Q: The starting design is an antibody Fv against human lysosomal thioesterase PPT2. How does it sit?

Target: SYKPVIVVHGLFDSSYSFRHLLEYINETHPGTVVTVLDLFDGRESLRPLWEQVQGFREAVVPIMAKAPQGVHLICYSQGGLVCRALLSVMDDHNVDSFISLSSPQMGQYGDTDYLKWLFPTSMRSNLYRICYSPWGQEFSICNYWHDPHHDDLYLNASSFLALINGERDHPNATVWRKNFLRVGHLVLIGGPDDGVITPWQSSFFGFYDANETVLEMEEQLVYLRDSFGLKTLLARGAIVRCPMAGISHTAWHSNRTLYETCIEPWLS

Starting design: VH: QVQLVQSGAEVKKPGSSVKVSCKASGGTFSDYAISWVRQAPGQGLEYLGYIIPIFGTARYNEKFKGRVTITADKSTSTAYMELSSLRSEDTAVYYCARGPGFSDFWEGYFDYWGQGTMVTVSS VL: DVVMTQSPLSLPVTLGQPASISCRSSQSLVYRDGNTYLYWFQQRPGQSPRRLIYKVSNRDSGVPDRFSGSGSGTDFTLKISRVEAEDVGVYYCMQGTHWPYTFGQGTKLEIK

In silico complex, binder last:
């Protein structure tokens, strides 16, 4: 039988968005128990990411306990950051495949139409003023905002992303790395036509330098220092990169070709 | 222009609870935090907590943990503060105040205040 | 909690003379982003508080330029260059760097 699958949605999302993904899983892996977690839906997804991690931790514990052989995570958009932090804080998780579906893993630096209702008067070059304040860090979007032109502010003020990436010292960093490394596979999915994740390479742990030139995962300090285990996972052959063009941000969980190519092989 | 209008004065007995309302107008209610601050007669200001209406998430001063509940109703643009297990020491004017917002410059806390609501706790 | 200590608690001033109010915090108010979240409020008799100064030295719109704020770290000052009759009231400092947010005990400014 197949391992249970836990689905964690993204910003402004709901469980209904995953109905096609559920159909694909049922067709290719019949009998698989799939749970789409119904927490922090819609506007609730703007709550601080550590609060969301705590709530999702409470929800996954009974599911994991019923499946001692392991589970899989499919984590979409902002949900991929929640899931990565979850894997770091749980010393008893039994996750085999962590499938990160177009998630801003190295952060976000885009003021797309998707975000304008929150920041209607601000441009991406100015959001650092609110996002790195004590107030701004109470909003999930600001927890992973990564302004490459104010990297010192990001490194010092980020309450979430800089910590889980090991970019700022934290007493739990060694334990978080150990816990994250217990995952069987890290499956990175994203593409150039996403339209929301900026740069789209953030889904593959790439990000801008100060000139807005994208440095790939292997050029990042967090990889080179192996801060949370990326270099170790790559050396084990545990990182799968599955880029796909032609898919917009809201279509990743409803594209059959994407499912068959990038997701299906990892749902043992 | 943002305006915060609070409910009227209340007289309560020890051990009961009070719920004070704060109706916002002249801005987008869900964009701003609403904070609650009190002032005992002849005394200074004391911070109770806030709510972020768009999230429904509240944060409380631990001094009041278990006794204060802050909520918001976005459909009426109204925030509420409920204080339970009232004591005579809770006699105070209770203010709501606007915190940082998404739509405007986010430089300050408490740039707009309600008129205050006197809550008297006496046996 | 961060303790905010104001001095003096009572400040009688002659019209037209300067006034100075001190505020000291028990911890640095510099946040990780390099900003200092120190605020000044004025409460006129019978009224709600009104914000005068945000982030140490920035005057709010409509606040006369005779009001100025200064300081760093743990020591802060509100100055009124020429006190006017309308300045009567209680002045509070507040810190927004550390949760929970805390106020000074207040300085009552009176015309003598």
């Amino acid at each position: 039988s197949y391992k249970p699958v836990i689905v964690v949605h993204g910003l402004f999302d709901s469980s209904y968005s995953f109905r096609h993904l559920l159909e694909y899983i049922n067709e290719t892996h019949p009998g698989t128990v799939v749970t789409v977690l119904d927490l922090f839906d819609g506007r609730e997804s703007l709550r601080p990411l550590w609060e969301q991690v705590q709530g999702f931790r409470e929800a996954v514990v009974p599911i994991m306990a019923k499946a001692p052989q392991g589970v899989h995570l499919i984590c979409y958009s902002q949900g991929g950051l929640v899931c990565r932090a979850l894997l770091s804080v749980m010393d008893d998780h039994n996750v085999d495949s962590f499938i990160s579906l177009s998630s801003p893993q190295m952060g976000q630096y885009g003021d797309t139409d998707y975000l304008k209702w929150l920041f209607p008067t601000s441009m991406r070059s100015n959001l650092y003023r609110i996002c790195y304040s004590p107030w701004g860090q109470e909003f999930s979007i600001c927890n992973y905002w990564h302004d490459p032109h104010h990297d010192d502010l990001y490194l010092n003020a980020s309450s979430f992303l800089a910590l889980i990436n090991g970019e700022r010292d934290h007493p739990n960093a060694t334990v978080w790395r150990k816990n994250f490394l217990r995952v069987g596979h890290l499956v990175l999915i994203g593409g150039p036509d996403d339209g929301v994740i900026t740069p789209w390479q953030s889904s593959f742990f790439g990000f801008y330098d100060a000139n807005e030139t994208v440095l790939e995962m292997e050029e990042q300090l967090v990889y080179l220092r192996d801060s949370f285990g990326l270099k170790t996972l790559l050396a084990r052959g545990a990182i799968v990169r599955c880029p796909m063009a032609g898919i917009s941000h809201t279509a990743w969980h409803s594209n059959r070709t994407l499912y068959e190519t990038c997701i299906e092989p990892w749902l043992s | 222009q943002v305006q915060l209008v609070q409910s009227g004065a209340e007289v309560k007995k020890p051990g009961s609870s009070v719920k004070v309302s704060c109706k916002a107008s002249g801005g987008t209610f869900s964009d701003y935090a609403i904070s609650w601050v009190r002032q005992a007669p002849g005394q200074g200001l004391e911070y109770l907590g806030y709510i972020i209406p768009i999230f429904g998430t509240a944060r409380y001063n631990e001094k009041f943990k278990g006794r204060v509940t802050i909520t918001a109703d976005k459909s009426t643009s109204t925030a509420y503060m409920e204080l339970s297990s009232l004591r005579s020491e809770d006699t105070a004017v209770y203010y709501c105040a606007r915190g940082p917002g998404f739509s405007d410059f986010w430089e300050g806390y408490f740039d707009y205040w309600g008129q205050g609501t006197m809550v008297t706790v006496s046996s | 909690d961060v303790v905010m200590t104001q001095s003096p608690l009572s400040l009688p001033v002659t019209l037209g003379q300067p006034a100075s109010i001190s505020c000291r915090s028990s911890q640095s108010l510099v946040y990780r982003d390099g900003n200092t979240y120190l605020y000044w409020f004025q409460q006129r008799p019978g009224q709600s508080p009104r914000r005068l100064i945000y982030k140490v030295s920035n005057r709010d719109s409509g606040v006369p330029d005779r009001f100025s704020g200064s300081g760093s770290g743990t020591d802060f000052t509100l100055k009124i260059s020429r006190v006017e009759a309308e300045d009567v009231g209680v002045y509070y400092c507040m810190q927004g760097t550390h949760w929970p947010y805390t106020f000074g005990q207040g300085t009552k400014l009176e015309i003598k």

A: All structures and binding effects here are computed, not observed. H: and L: mark the heavy and light chains, each numbered sequentially, and target residues have no prefix.

H:A33, H:Y50, H:I52 and H:P100 surround W135, while H:F55 and H:F102 cover hydrophobic residues around F139. L:Y31 and L:Y37 rest against P134.

Q: The first step is R to K at position H:59 with K to E at position L:55. The arginine pairs with E138, and the lysine has no stable contact. What happens?

A: Predicted affinity holds level, so the start remains the running best. H:K59 keeps the salt bridge and L:E55 stays unengaged, which probably explains the tie.

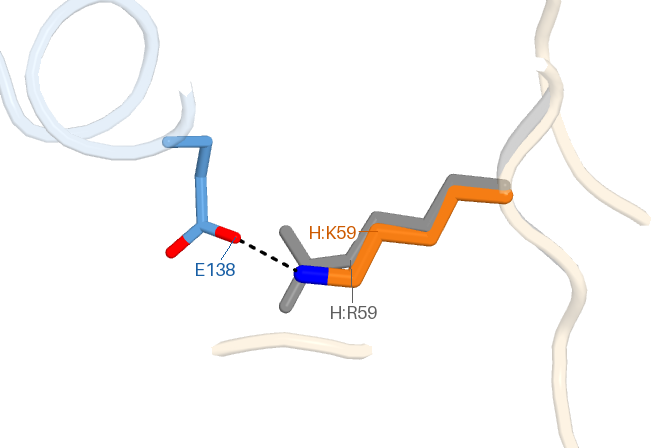
R to K at position H:59 beside E138, with the old side chain gray, the new orange and the target blue. The close-ups each come from a single predicted structure, whose polar contacts are dashed; the text goes by what most predictions agree on, which may be fewer bonds.

Q: What about Y to I at position L:31, whose ring lies against S133 and P134?

A: It is expected to hurt badly. No reliable pose emerges, but a branched side chain may be a poor substitute for a flat ring against proline.

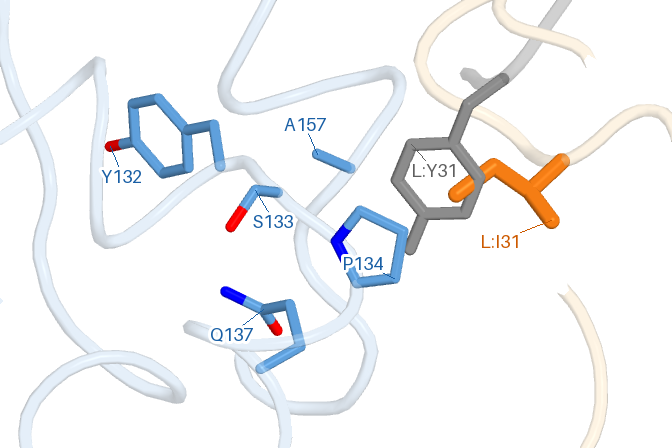
Y to I at position L:31, near Y132, S133 and P134.

Q: And G to D at position H:56, which has no stable contact, plus R to K at position H:59?

A: The pair makes little difference in silico and is not kept. H:D56 forms a salt bridge with R43 and H:K59 holds E138, but H:I54 loses W117, possibly offsetting any gain.

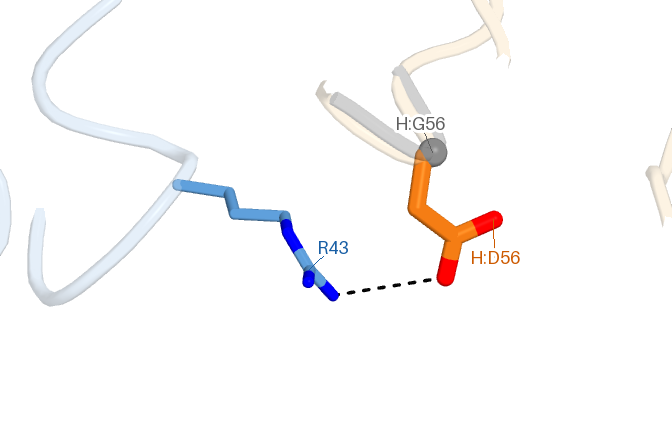
G to D at position H:56, beside R43.

Q: Next come T to I at position H:57, which hydrogen-bonds to R47, and W to R at position L:99, which lacks a steady partner.

A: Predicted affinity increases sharply, making this the running best. H:I57 nestles against L46 and F139, L:R99 pairs with E138, and H:R59 gains a salt bridge to E51. Better hydrophobic cover or charge pairing could be responsible.

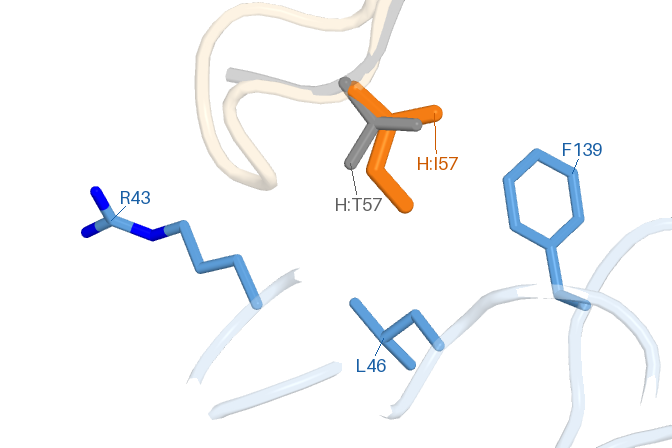
T to I at position H:57, with R43, L46 and F139.

Q: H:R59 now lies by R47, P48 and E51. What of R to K there, with F to Y at position H:105 and E to S at position H:107, both lacking stable contacts?

A: This variant underperforms in silico. H:Y105 reaches R129, I130 and S133, but H:K59 only grazes E51 and E138, and H:W106 loses R129. The cause is not yet separable.

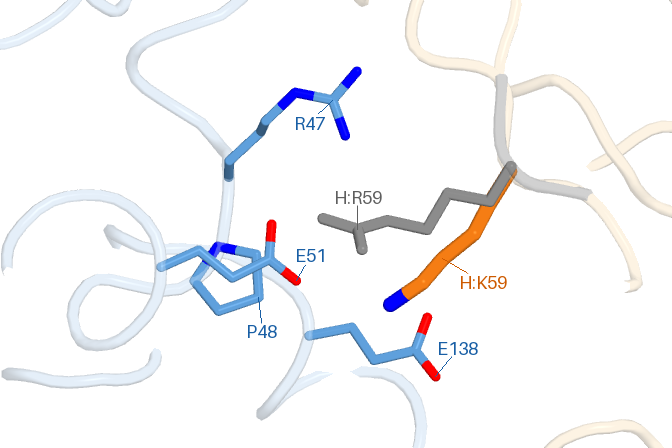
R to K at position H:59, with R47, P48, E51 and E138.

Q: Suppose the same mutations at H:59 and H:105 are made while H:E107 stays?

A: Predicted affinity roughly matches the running best, which stands. H:K59 brushes E138 and H:Y105 has no lasting contact. The comparison implicates the loss of H:E107 in the previous step, though no direct contact explains why.

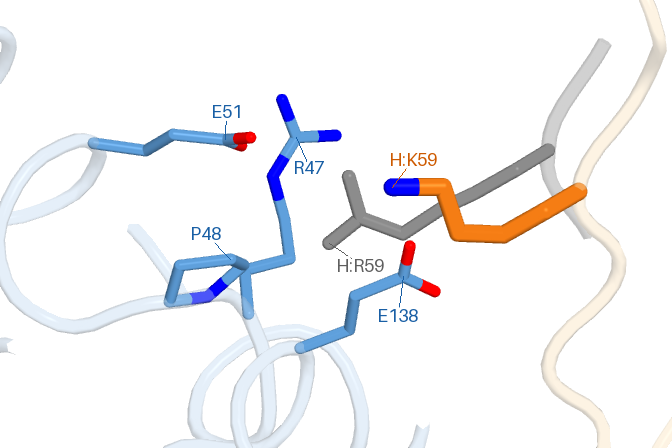
R to K at position H:59, near R47, P48, E51 and E138.

Q: What if R to K at position H:59 accompanies R to W at position L:99, removing that arginine's bridge to E138?

A: The computed result is a tie, so both arginines stay. H:K59 takes over E138 while L:W99 sits idle. Since this variant retains H:I57, the isoleucine probably supplies much of the earlier gain.

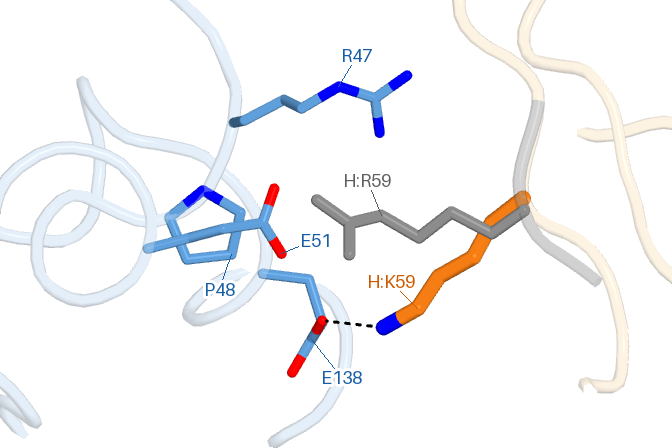
R to K at position H:59, shown with R47, P48, E51 and E138.

Q: Now take D to Y at position H:31, I to M at position H:54 and G to A at position L:96. The old residues respectively graze P120, make a backbone hydrogen bond to R43 and graze P134.

A: Together they are expected to help, and all enter the running best. H:Y31 lies against P120 and hydrogen-bonds to the W117 backbone, H:M54 meets W117, and L:A96 still only brushes P134. Fuller coverage around W117 and P120 is a plausible reason, though no mutation is isolated.

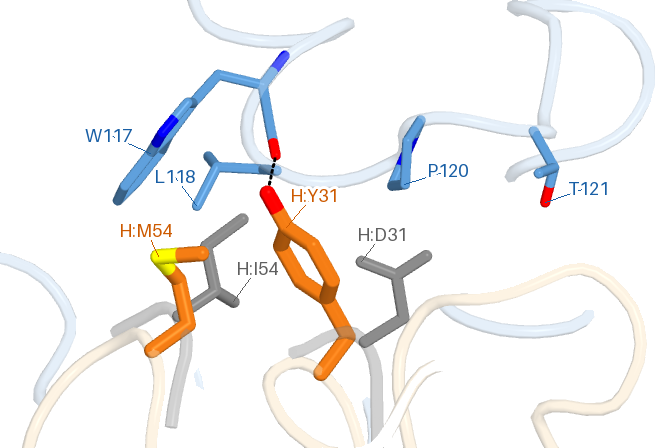
D to Y at position H:31 and I to M at position H:54, with W117, L118, P120 and T121.

Q: How about F to M at position H:55, F to Y at position H:102 and W to G at position H:106? H:F55 touches L46, W117 and L118; H:F102 touches F119, W135 and F139; H:W106 spans R129, I130, S133 and W135.

A: Predicted affinity decreases steeply. H:M55 and H:Y102 still find hydrophobic partners, but H:G106 finds none, and H:A33 and H:Y50 lose W135. Removing the large indole may loosen the enclosure of W135, although the other mutations could contribute.

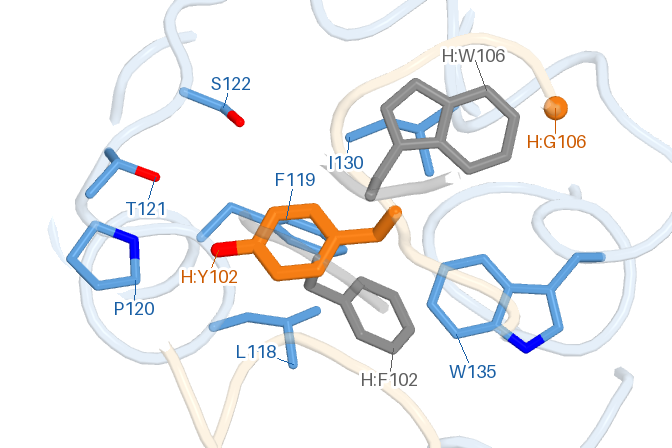
F to Y at position H:102 and W to G at position H:106, near F119, I130 and W135.

Q: Another step combines F to Y at position H:102, S to T at position H:103, D to H at position L:33 and Y to N at position L:37. H:S103 skims T121 and I130, L:D33 skims the Y132 region, and L:Y37 rests on P134.

A: It underperforms severely in silico, with no trustworthy pose to inspect. Losing a ring at P134 or adding a hydroxyl among hydrophobic residues might be the cost.

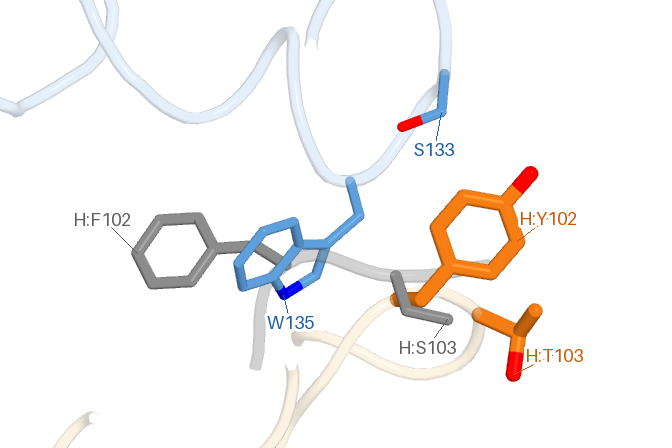
F to Y at position H:102 and S to T at position H:103, with S133 and W135.

Q: Consider Y to W at position H:50, which touches W135 and hydrogen-bonds to E138, plus S to T at position H:103. With them come F to D at position H:105, G to A at position L:34 and R to L at position L:59, all at sites without steady contacts.

A: The set outperforms in silico and becomes the running best. H:W50 covers W135 and F139, H:T103 makes only glancing contacts, and the others remain unengaged. The larger ring may suit this aromatic patch, but credit belongs to the group.

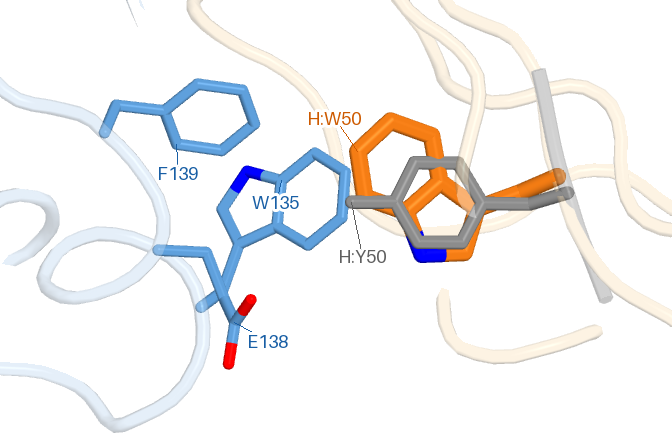
Y to W at position H:50, with W135, E138 and F139.

Q: What follows from D to N at position H:105, still without a partner, and A to S at position L:96, which grazes P134?

A: They are expected to hurt. Their own contacts are unchanged and explain little, but H:Y31 and H:F55 lose their hold on W117, suggesting an indirect effect.

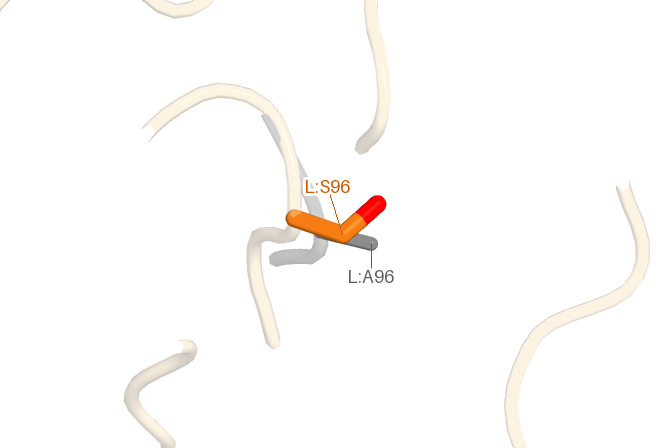
A to S at position L:96, with no target residue close enough to draw.

Q: And G to V at position H:101, whose backbone hydrogen-bonds to W135?

A: This mutation alone greatly decreases predicted affinity. The hydrogen bond disappears, the valine scarcely reaches W135, and H:A33 and H:W50 lose that ring. The loop probably needs glycine's small size or backbone freedom.

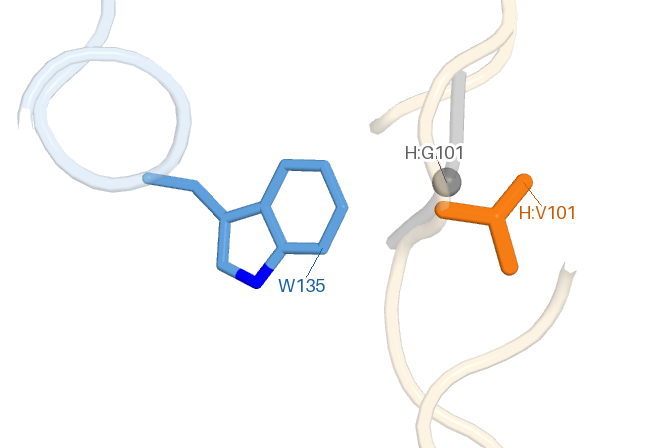
G to V at position H:101, beside W135.

Q: What about D to N at both position H:105 and position L:33, the latter lightly touching Y132 and its neighbors?

A: The pair underperforms in silico. L:N33 gains a hydrogen bond to the Y132 backbone, but H:Y31 and H:F55 again lose W117. Both variants with H:N105 fall behind, hinting that the charge matters, though that mutation never appears alone.

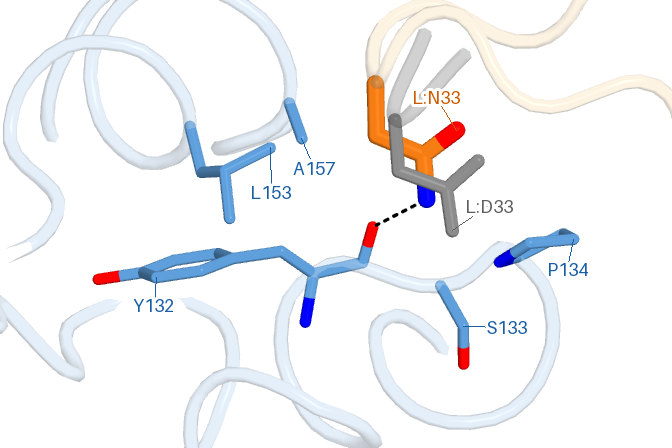
D to N at position L:33, with Y132, S133, P134, L153 and A157.

Q: Which design comes out best overall?

A: The running best from the step introducing H:W50, whose predicted affinity is far above the start's: VH: QVQLVQSGAEVKKPGSSVKVSCKASGGTFSYYAISWVRQAPGQGLEYLGWIIPMFGIARYNEKFKGRVTITADKSTSTAYMELSSLRSEDTAVYYCARGPGFTDDWEGYFDYWGQGTMVTVSS VL: DVVMTQSPLSLPVTLGQPASISCRSSQSLVYRDANTYLYWFQQRPGQSPRRLIYKVSNLDSGVPDRFSGSGSGTDFTLKISRVEAEDVGVYYCMQATHRPYTFGQGTKLEIK

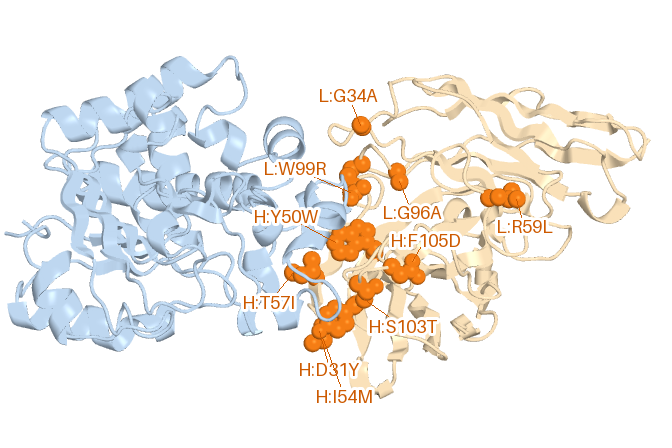
The final complex, with the target pale blue, the binder pale orange and side chains that differ from the start as orange spheres.

Q: What does this target want from a binder?

A: The predictions favor a hydrophobic enclosure of W135 and F139, with aromatics at H:50, H:102 and H:106, supported by H:A33, H:I52, H:P100 and glycine at H:101. They also favor isoleucine at H:57, coverage of the W117 region by H:Y31, H:M54 and H:F55, and tyrosines at L:31 and L:37 against P134. A positive partner suits E138, with arginine or lysine tolerated at H:59.

They argue against valine at H:101, against stripping rings from around P134 and W135 and, more tentatively, against neutralizing H:D105 or H:E107. An added polar contact at the rim does not reliably raise predicted affinity.